# A nanobody against a GST N-terminal domain-containing protein

A glutamine on one of the target's helices sits at the centre of this site, with a histidine-bearing strand and a serine-rich loop nearby. The target is a GST N-terminal domain-containing protein from Pseudomonadota, possibly just one domain of it, and the binder is a 117-residue nanobody. All structures here are predicted, and each verdict on binding comes from scoring those interfaces, not from measurement.

Target: MKLIGMLDSPYVRRVAISLKSLGLPFEHHSLSVFSTFEQFKAINPVVKAPTLVCEGGEVLMDSSLIIDYLETLAGPQRSLMPTALPQRLRELRLVGLALAACEKSVQIVYERNLRPAEKQHGPWLERVGGQLQAAYGELEQELQKQPLPRMAPWARPASAWRWPGVSAR

Starting nanobody: QVQLQESGGGLVQAGGSLRLSCKASGISRKFEVTTWYRQAPGKERELVALIFPDKFTYTVDSVKGRFTISRDNVQNTVYLEMNNLKPEDTAVYYCNAIDEGIDITYWGQGTQVTVSS

Predicted complex (target, then binder):
């Protein structure tokens, strides 16, 4: 299997960590959806990271859909998700908060770095920044109630989840 | 001080074959990806094929089955085997390499391929 995308993306990192934790062999190719757009487009015309090229040549995208495939491929004995409903519910909540933080961080990076300064929407940036702060706050509260042992590989610690060029104050 | 040198271009009749070479010199870094591009007169440059260090490749549909990209890691050389050449393959062919940090891009000077009917 080939994992396509830069590891500075938390979405790419969570797939890489899942591959390693599940013991699935893969090669990593660090292509950017920006600076190596043409090379990425040649592999996946949608140009969305992460991209997984499967052994049969099938192209998957979206980190959650890729991880669902990897969990199925590895089998239930190697699953990184708990089977007990209360523990699974808590992990799904933590996953949702972390993915929301990633999404809001990406929105801030795109607005600041890809739009001309005079076209940036200040009230929108304030809303997204508030959502990011709320996601980090909820993650912090959950981890104070009960530390995360060795659950989902990407859920460690919220402070490690940072998109380049985004400051969450 | 990385430099890329293309070679192997020339004049060939339609249906013929050529082998382009892209040799890297002055290397102290690995490339993440090496890509062959071509530019026909009056047209924009287009990607033809690419290869990773593990020899994973992609080739665009217009030349798939006719062109093959390969690499020799010992010689630090990437090849483009072009078979069943057509007049529309006439272009300057450029080698492009991007370093493992994907922040430095290297270009060769290009080699002319001319396919006569």
């Amino acid at each position: 299997m080939k994992l396509i995308g830069m590891l500075d993306s938390p979405y790419v990192r969570r797939v890489a960590i899942s591959l390693k934790s599940l013991g699935l062999p893969f090669e990593h190719h660090s292509l950017s959806v920006f600076s190596t757009f043409e090379q990425f487009k040649a592999i996946n015309p949608v140009v969305k990271a992460p991209t997984l090229v499967c052994e049969g040549g099938e192209v998957l995208m979206d980190s959650s859909l890729i991880i669902d495939y990897l969990e199925t491929l590895a089998g239930p004995q190697r699953s990184l998700m708990p089977t007990a409903l209360p523990q699974r519910l808590r992990e799904l909540r933590l996953v949702g908060l972390a993915l929301a933080a990633c999404e809001k961080s990406v929105q801030i990076v795109y607005e600041r770095n890809l739009r001309p300064a005079e076209k940036q929407h200040g009230p929108w940036l304030e809303r997204v920044g508030g959502q990011l702060q709320a996601a980090y706050g909820e993650l912090e509260q959950e981890l104070q109630k009960q530390p995360l042992p060795r659950m989902a590989p990407w859920a460690r610690p919220a402070s490690a989840w940072r998109w380049p060029g985004v400051s969450a104050r | 001080q990385v430099q890329l040198q293309e070679s192997g271009g020339g004049l060939v009749q339609a249906g013929g074959s050529l082998r382009l070479s892209c040799k890297a010199s002055g290397i102290s870094r690995k490339f993440e990806v090496t890509t062959w591009y071509r530019q026909a007169p009056g047209k924009e440059r287009e990607l033809v094929a690419l290869i990773f260090p593990d020899k994973f490749t992609y080739t665009v549909d217009s030349v798939k089955g006719r062109f093959t990209i390969s690499r020799d890691n010992v010689q630090n050389t990437v090849y483009l085997e072009m078979n069943n050449l057509k007049p529309e393959d006439t272009a300057v062919y450029y080698c492009n390499a991007i370093d493992e940090g994907i922040d430095i891009t290297y270009w060769g000077q290009g080699t002319q391929v001319t396919v006569s009917s």

Numbering is sequential along each chain and follows no antibody scheme. Each round mutates the baseline, the best nanobody so far.

## The CDR2 and CDR3 contacts

Q: Round 1 changes aspartate 54 to glutamate and tyrosine 58 to valine. In CDR2, Asp54 forms a salt bridge with target Lys2 and a hydrogen bond to His29, near the like-charged Glu27. Tyr58 rests on target Ala42. How does the pair fare?

A: It is predicted to be beneficial, and both mutations enter the baseline. Glu54 lies against target Glu27 and His29 without the salt bridge, while Val58 still meets Ala42. The contacts do not explain the gain, and neither mutation can be credited alone.

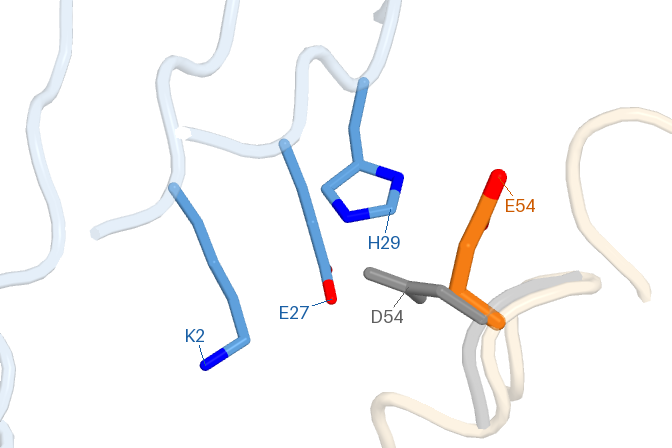
Aspartate 54 to glutamate near target Lys2, Glu27 and His29, with the old side chain gray, the new one orange and target residues blue. Dashes in these pictures mark polar contacts in a single prediction; the text goes by what most predictions agree on, which may be fewer bonds.

Q: Round 2 changes asparagine 96 to proline and isoleucine 98 to leucine, both in CDR3. Asn96 hydrogen-bonds to target Gln39, and Ile98 touches Thr36. What happens?

A: The variant ranks far worse, and the model cannot place it reliably. Proline restricts the backbone and cannot donate a hydrogen bond, so it may distort the base of CDR3, though leucine could share the blame.

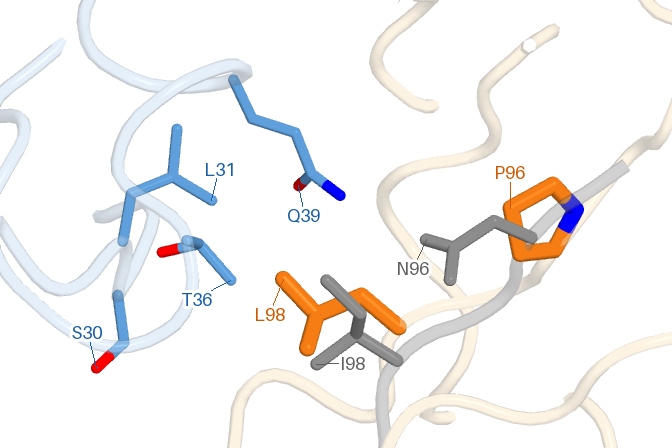
Asparagine 96 to proline and isoleucine 98 to leucine, with target Ser30, Leu31, Thr36 and Gln39.

Q: Round 3 changes phenylalanine 52 to lysine and valine 58 to proline. In CDR2, Phe52 nestles against target His29, Leu31 and Ile43, and Val58 against Ala42. What is the effect?

A: By the model, this design is far less likely to bind. No dependable pose emerges. A charge in a largely nonpolar patch could be responsible, as could a proline disturbing the nanobody's backbone.

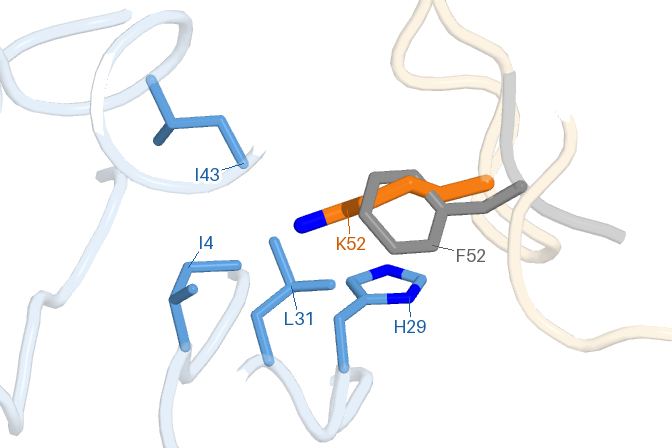
Phenylalanine 52 to lysine, overlaid on the earlier design's pose, with target Ile4, His29, Leu31 and Ile43.

Q: Round 4 changes isoleucine 98 to histidine, replacing a branched side chain that touches target Thr36 with a polar ring. How does it compare?

A: It scores above the baseline and is carried forward. His98 still meets target Thr36. Nanobody Asp103 gains a hydrogen bond to target Ser35, while Asn96 loses its bond to Gln39. The ring may help CDR3 settle against the target's loop.

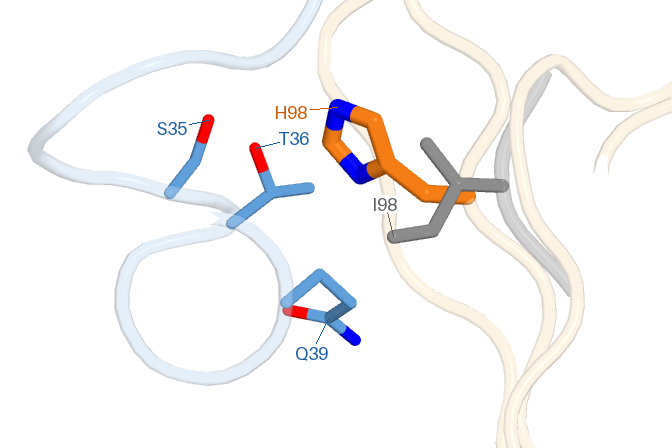
Isoleucine 98 to histidine, with target Ser35, Thr36 and Gln39.

## The rings facing the target's strands and loop

Q: Round 5 changes phenylalanine 52 to asparagine and phenylalanine 56 to glutamate. Phe52 covers target His29, Leu31 and Ile43, and its CDR2 neighbour Phe56 leans on Lys2 and His29. What follows?

A: The pair is predicted to be strongly deleterious, leaving the pose uncertain. Glutamate could in principle pair with target Lys2, but losing both rings probably removes too much nonpolar surface.

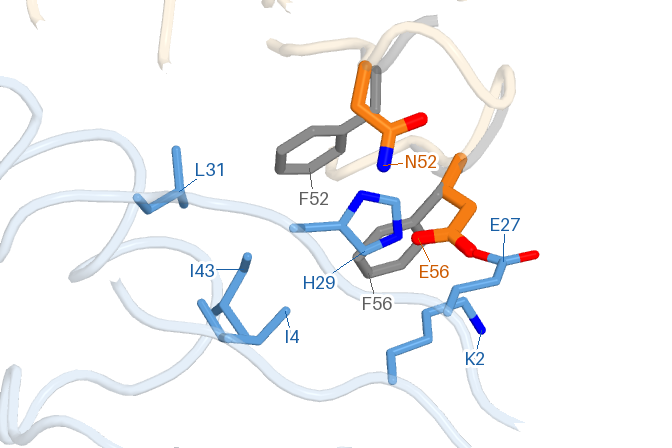
Phenylalanine 52 to asparagine and phenylalanine 56 to glutamate, overlaid on the earlier pose, with target Lys2, Ile4, Glu27, His29, Leu31 and Ile43.

Q: Round 6 changes histidine 98 to tryptophan, enlarging the CDR3 ring that touches target Thr36. What does the model predict?

A: This design ranks better and becomes the baseline. Trp98 spreads across target Met6, Ser30, Leu31, Ser32, Ser35 and Thr36. Nanobody Glu54 gains a hydrogen bond to target His29 and Val58 reaches Ile43, although Glu32 loses its bond to the target's Ser30 backbone and Glu100 stops packing against that serine. The broad indole ring probably covers loop surface that smaller side chains leave exposed.

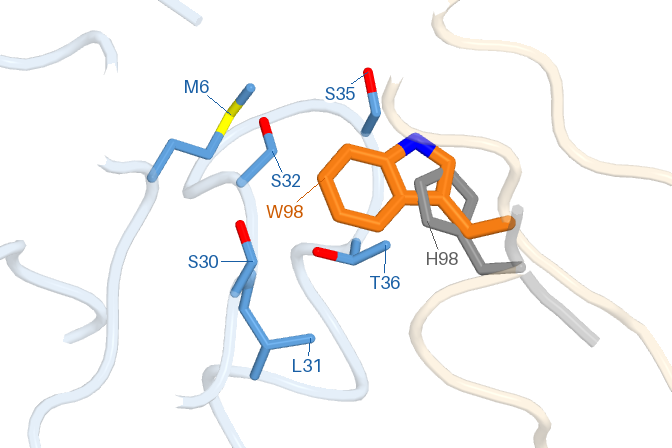
Histidine 98 to tryptophan, with target Met6, Ser30, Leu31, Ser32, Ser35 and Thr36.

Q: Round 7 changes phenylalanine 56 to tryptophan and tryptophan 98 to threonine. Phe56 meets target Lys2 and His29, while Trp98 covers Met6 and the loop around Ser32. How does the exchange fare?

A: It scores below the baseline. Trp56 extends to target Ile4, Ile43 and Val53, but Thr98 touches only Thr36, and nanobody Glu54 loses contact with target His29. The added contacts at position 56 apparently fail to offset the lost loop coverage, though the two effects are not separated.

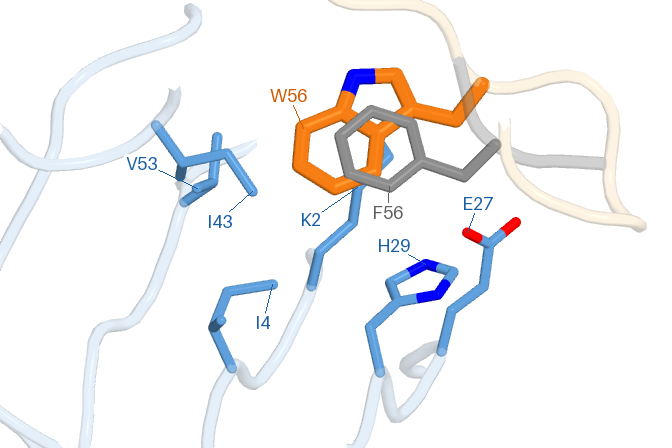
Phenylalanine 56 to tryptophan, with target Lys2, Ile4, Glu27, His29, Ile43 and Val53.

Q: Round 8 changes phenylalanine 52 to tyrosine and phenylalanine 56 to lysine. Both old rings touch target His29, with Phe52 also on Leu31 and Ile43 and Phe56 on Lys2. What is the result?

A: The design ranks far worse, with no trustworthy placement on the target. Tyrosine may bury a hydroxyl without a partner, and lysine may repel target Lys2. Either could account for the drop.

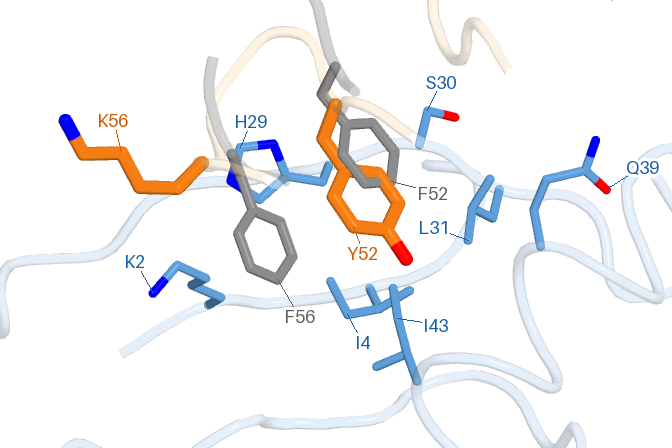
Phenylalanine 52 to tyrosine and phenylalanine 56 to lysine, overlaid on the earlier pose, with target Lys2, Ile4, His29, Ser30, Leu31, Gln39 and Ile43.

Q: Round 9 changes phenylalanine 52 to valine, putting a small nonpolar side chain where the ring meets target His29, Leu31 and Ile43. How does it rank?

A: It falls far below the baseline. Val52 only grazes target His29, and nanobody Glu54 loses its hold on that histidine. Phe56 takes over from Val58 against target Ile43. Valine seems too short to fill the patch, so nonpolar character alone appears insufficient.

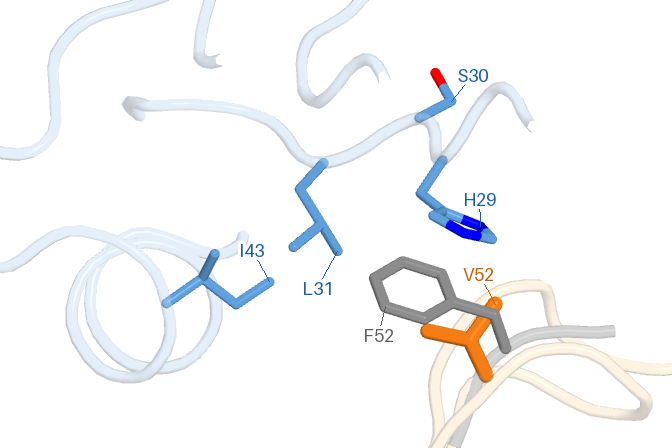
Phenylalanine 52 to valine, with target His29, Ser30, Leu31 and Ile43.

## Around target Gln39 and His29

Q: Round 10 changes threonine 35 to leucine. This CDR1 threonine lies against target Gln39 and hydrogen-bonds to it. What happens?

A: The mutation is predicted to be strongly deleterious, and the model finds no convincing pose. Leucine removes the hydroxyl and adds bulk, probably crowding the glutamine while depriving it of a partner.

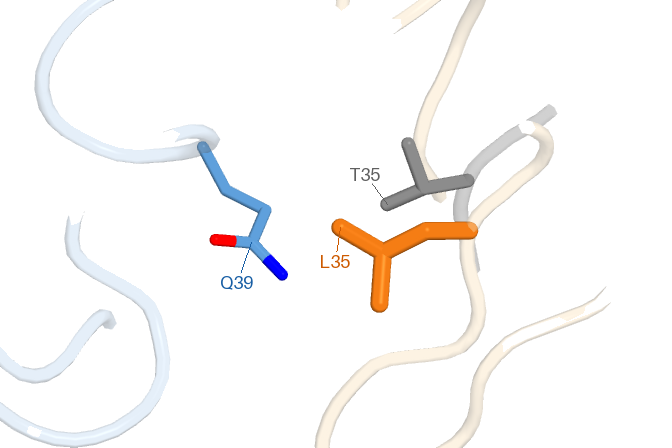
Threonine 35 to leucine, with target Gln39.

Q: Round 11 changes phenylalanine 56 to tyrosine, adding a hydroxyl to the ring beside target Lys2 and His29. What is the effect?

A: It is predicted to be neutral, so Phe56 stays. Tyr56 touches the same target residues, suggesting room for the hydroxyl but little use for it.

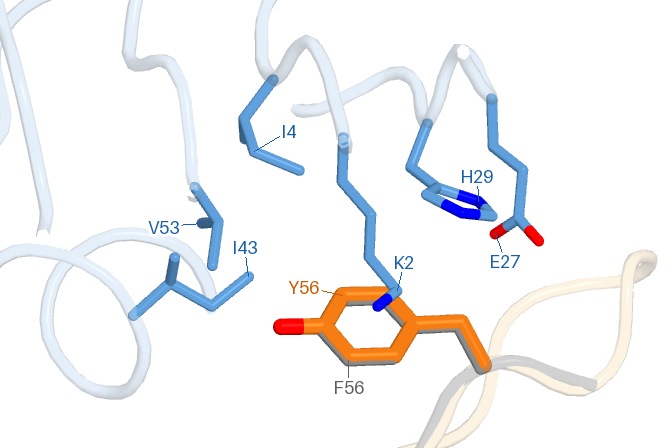
Phenylalanine 56 to tyrosine, with target Lys2, Ile4, Glu27, His29, Ile43 and Val53.

Q: Round 12 changes leucine 50 to glutamine and glutamate 54 to tyrosine. In CDR2, Leu50 presses against target Gln39, while Glu54 touches and hydrogen-bonds to His29. How does the pair compare?

A: It is far less likely to bind, by the model, and its pose is unresolved. Glutamine may spoil the nonpolar packing beside target Gln39, or tyrosine may fit poorly at His29.

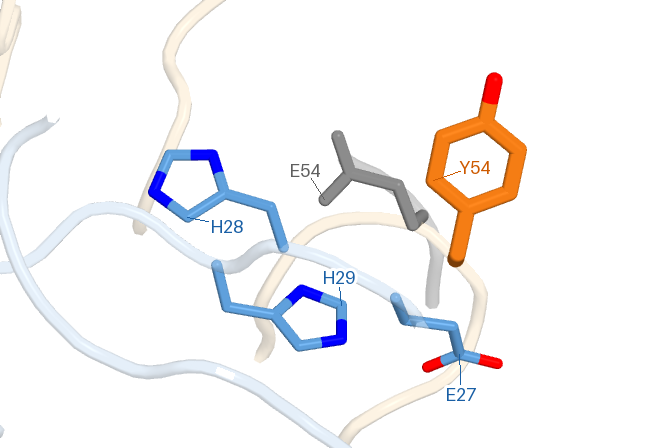
Glutamate 54 to tyrosine, overlaid on the earlier pose, with target Glu27, His28 and His29.

Q: Round 13 changes lysine 30 to serine and phenylalanine 52 to leucine. Lys30, in CDR1, has no steady contact with the target, whereas Phe52 meets His29, Leu31 and Ile43. What follows?

A: The design scores about level with the baseline and is not kept. Nanobody Ser30 also makes no lasting contact. Leu52 holds target His29 and Leu31 but not Ile43, and nanobody Pro53 now touches His29 as Glu54 loses its hydrogen bond there. Leucine seems to reach far enough where valine does not.

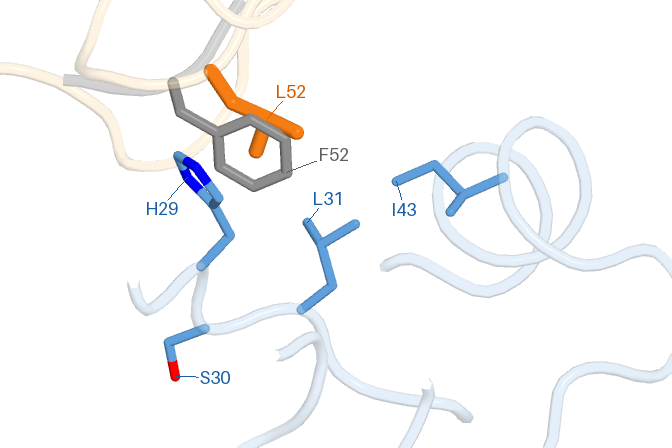
Phenylalanine 52 to leucine, with target His29, Ser30, Leu31 and Ile43.

## Along CDR3

Q: Round 14 changes glutamate 100 to glycine, removing a side chain that touches target Met6 and hydrogen-bonds to Ser30. What does the model predict?

A: The ranking is essentially unchanged, and Glu100 stays. Gly100 merely brushes target Met6. The lost bond may be worth little because water can substitute for it.

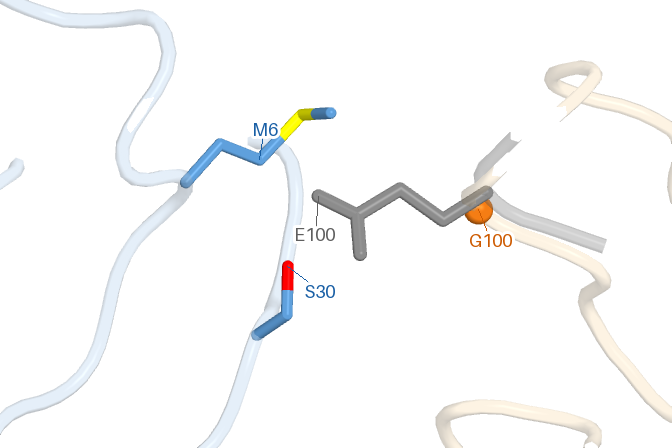
Glutamate 100 to glycine, with target Met6 and Ser30.

Q: Round 15 changes asparagine 96 to threonine. In this baseline, Asn96 makes only faint contact with target Gln39. How does the variant fare?

A: The mutation is predicted to be neutral and is set aside. Thr96 is just as loosely engaged with target Gln39, so there is probably little to gain or lose.

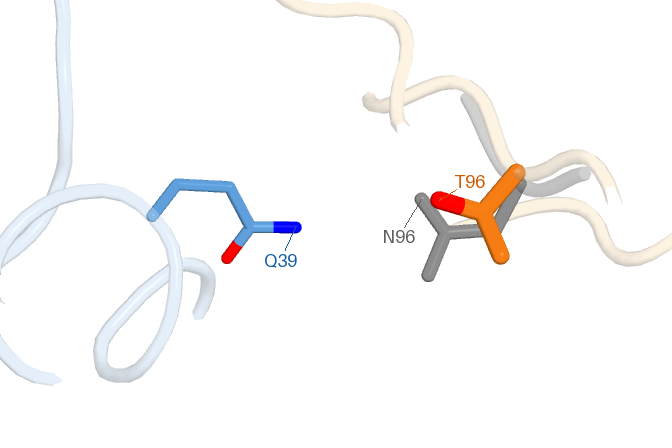
Asparagine 96 to threonine, with target Gln39.

Q: Round 16 changes asparagine 96 to glutamine, lengthening the amide side chain that skims target Gln39. What is the result?

A: It ranks about the same, and Asn96 remains. Gln96 does hydrogen-bond to target Gln39, but nanobody Thr35 and Tyr37 already do so in the baseline, and another partner may add little.

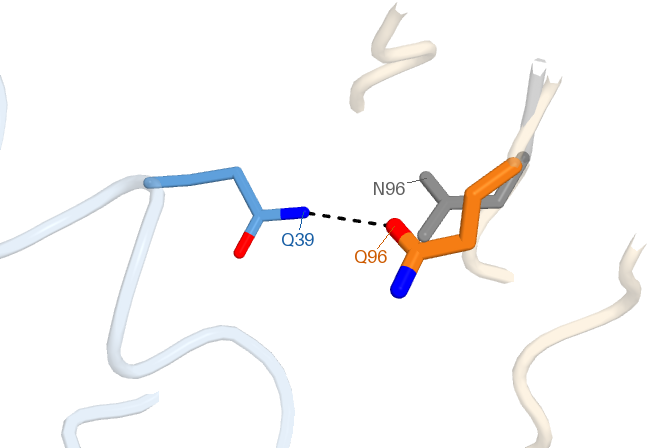
Asparagine 96 to glutamine, with target Gln39.

## The CDR1 and CDR2 face

Q: Round 17 changes phenylalanine 52 to leucine on its own, replacing the ring against target His29, Leu31 and Ile43. How does it compare?

A: By the model, it is about as likely to bind, and the baseline stands. Leu52 keeps target His29 and Leu31. Nanobody Glu54 leaves His29, but Pro53 moves against it, and Phe56 reaches target Ile43. These neighbours may compensate, and an aromatic ring appears optional here.

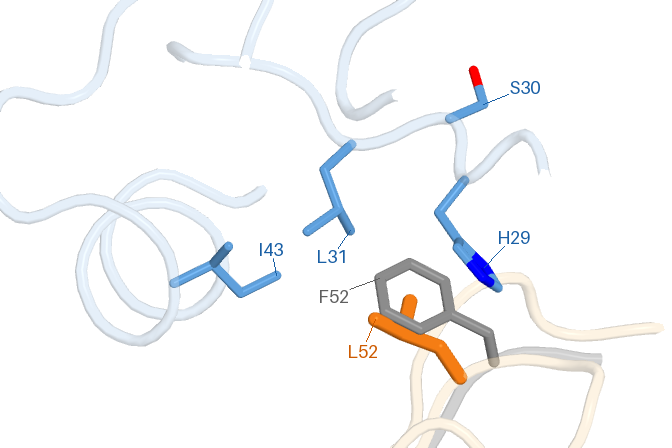
Phenylalanine 52 to leucine, with target His29, Ser30, Leu31 and Ile43.

Q: Round 18 changes threonine 35 to aspartate and phenylalanine 56 to isoleucine. Thr35 touches and hydrogen-bonds to target Gln39, and Phe56 rests on Lys2 and His29. What happens?

A: The pair scores far below the baseline. Asp35 keeps the hydrogen bond and Ile56 touches target Lys2, Glu27 and His29, but framework Leu47 loses target Glu38 and Gln39. Burying a charge at position 35 may be costly even with the bond intact, or the missing ring may matter.

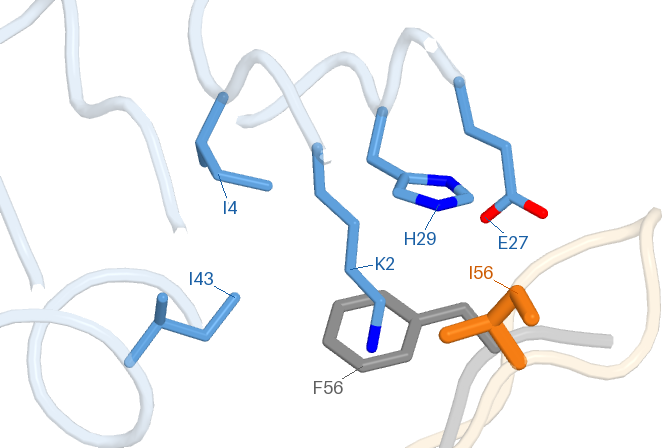
Phenylalanine 56 to isoleucine, with target Lys2, Ile4, Glu27, His29 and Ile43.

## The whole interface

The best design comes from round 6. It carries aspartate 54 to glutamate, tyrosine 58 to valine and isoleucine 98 to tryptophan, ranks far better than the start, and has a confidently predicted interface.

Final nanobody: QVQLQESGGGLVQAGGSLRLSCKASGISRKFEVTTWYRQAPGKERELVALIFPEKFTVTVDSVKGRFTISRDNVQNTVYLEMNNLKPEDTAVYYCNAWDEGIDITYWGQGTQVTVSS

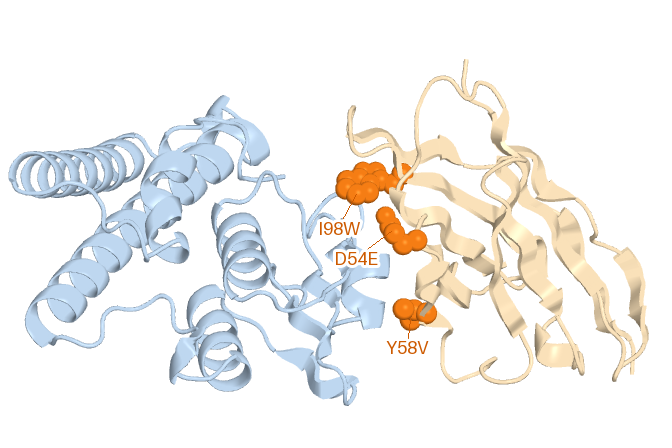
The final complex, with the target pale blue, the nanobody pale orange and the side chains that differ from the start as orange spheres.

The predictions favor a broad ring at nanobody position 98, with tryptophan the best tried, to cover target Met6 and the loop around Ser32. At position 52 they favor phenylalanine or leucine against target His29 and Leu31, and at 56 phenylalanine or tyrosine beside Lys2. Around target Gln39 they favor the small, uncharged Thr35, which in the final model shares hydrogen bonding with Tyr37 amid nonpolar Val33, Leu47 and Leu50. Glu54 and Val58 are supported only as a pair, while the polar contacts at 96 and 100 appear dispensable.

The clearest mutations to avoid are valine at 52 and leucine at 35. Prolines at 58 or 96, polar residues at 50 or 52, and charges at 35 or 56 also accompany large predicted losses, though only in paired mutations.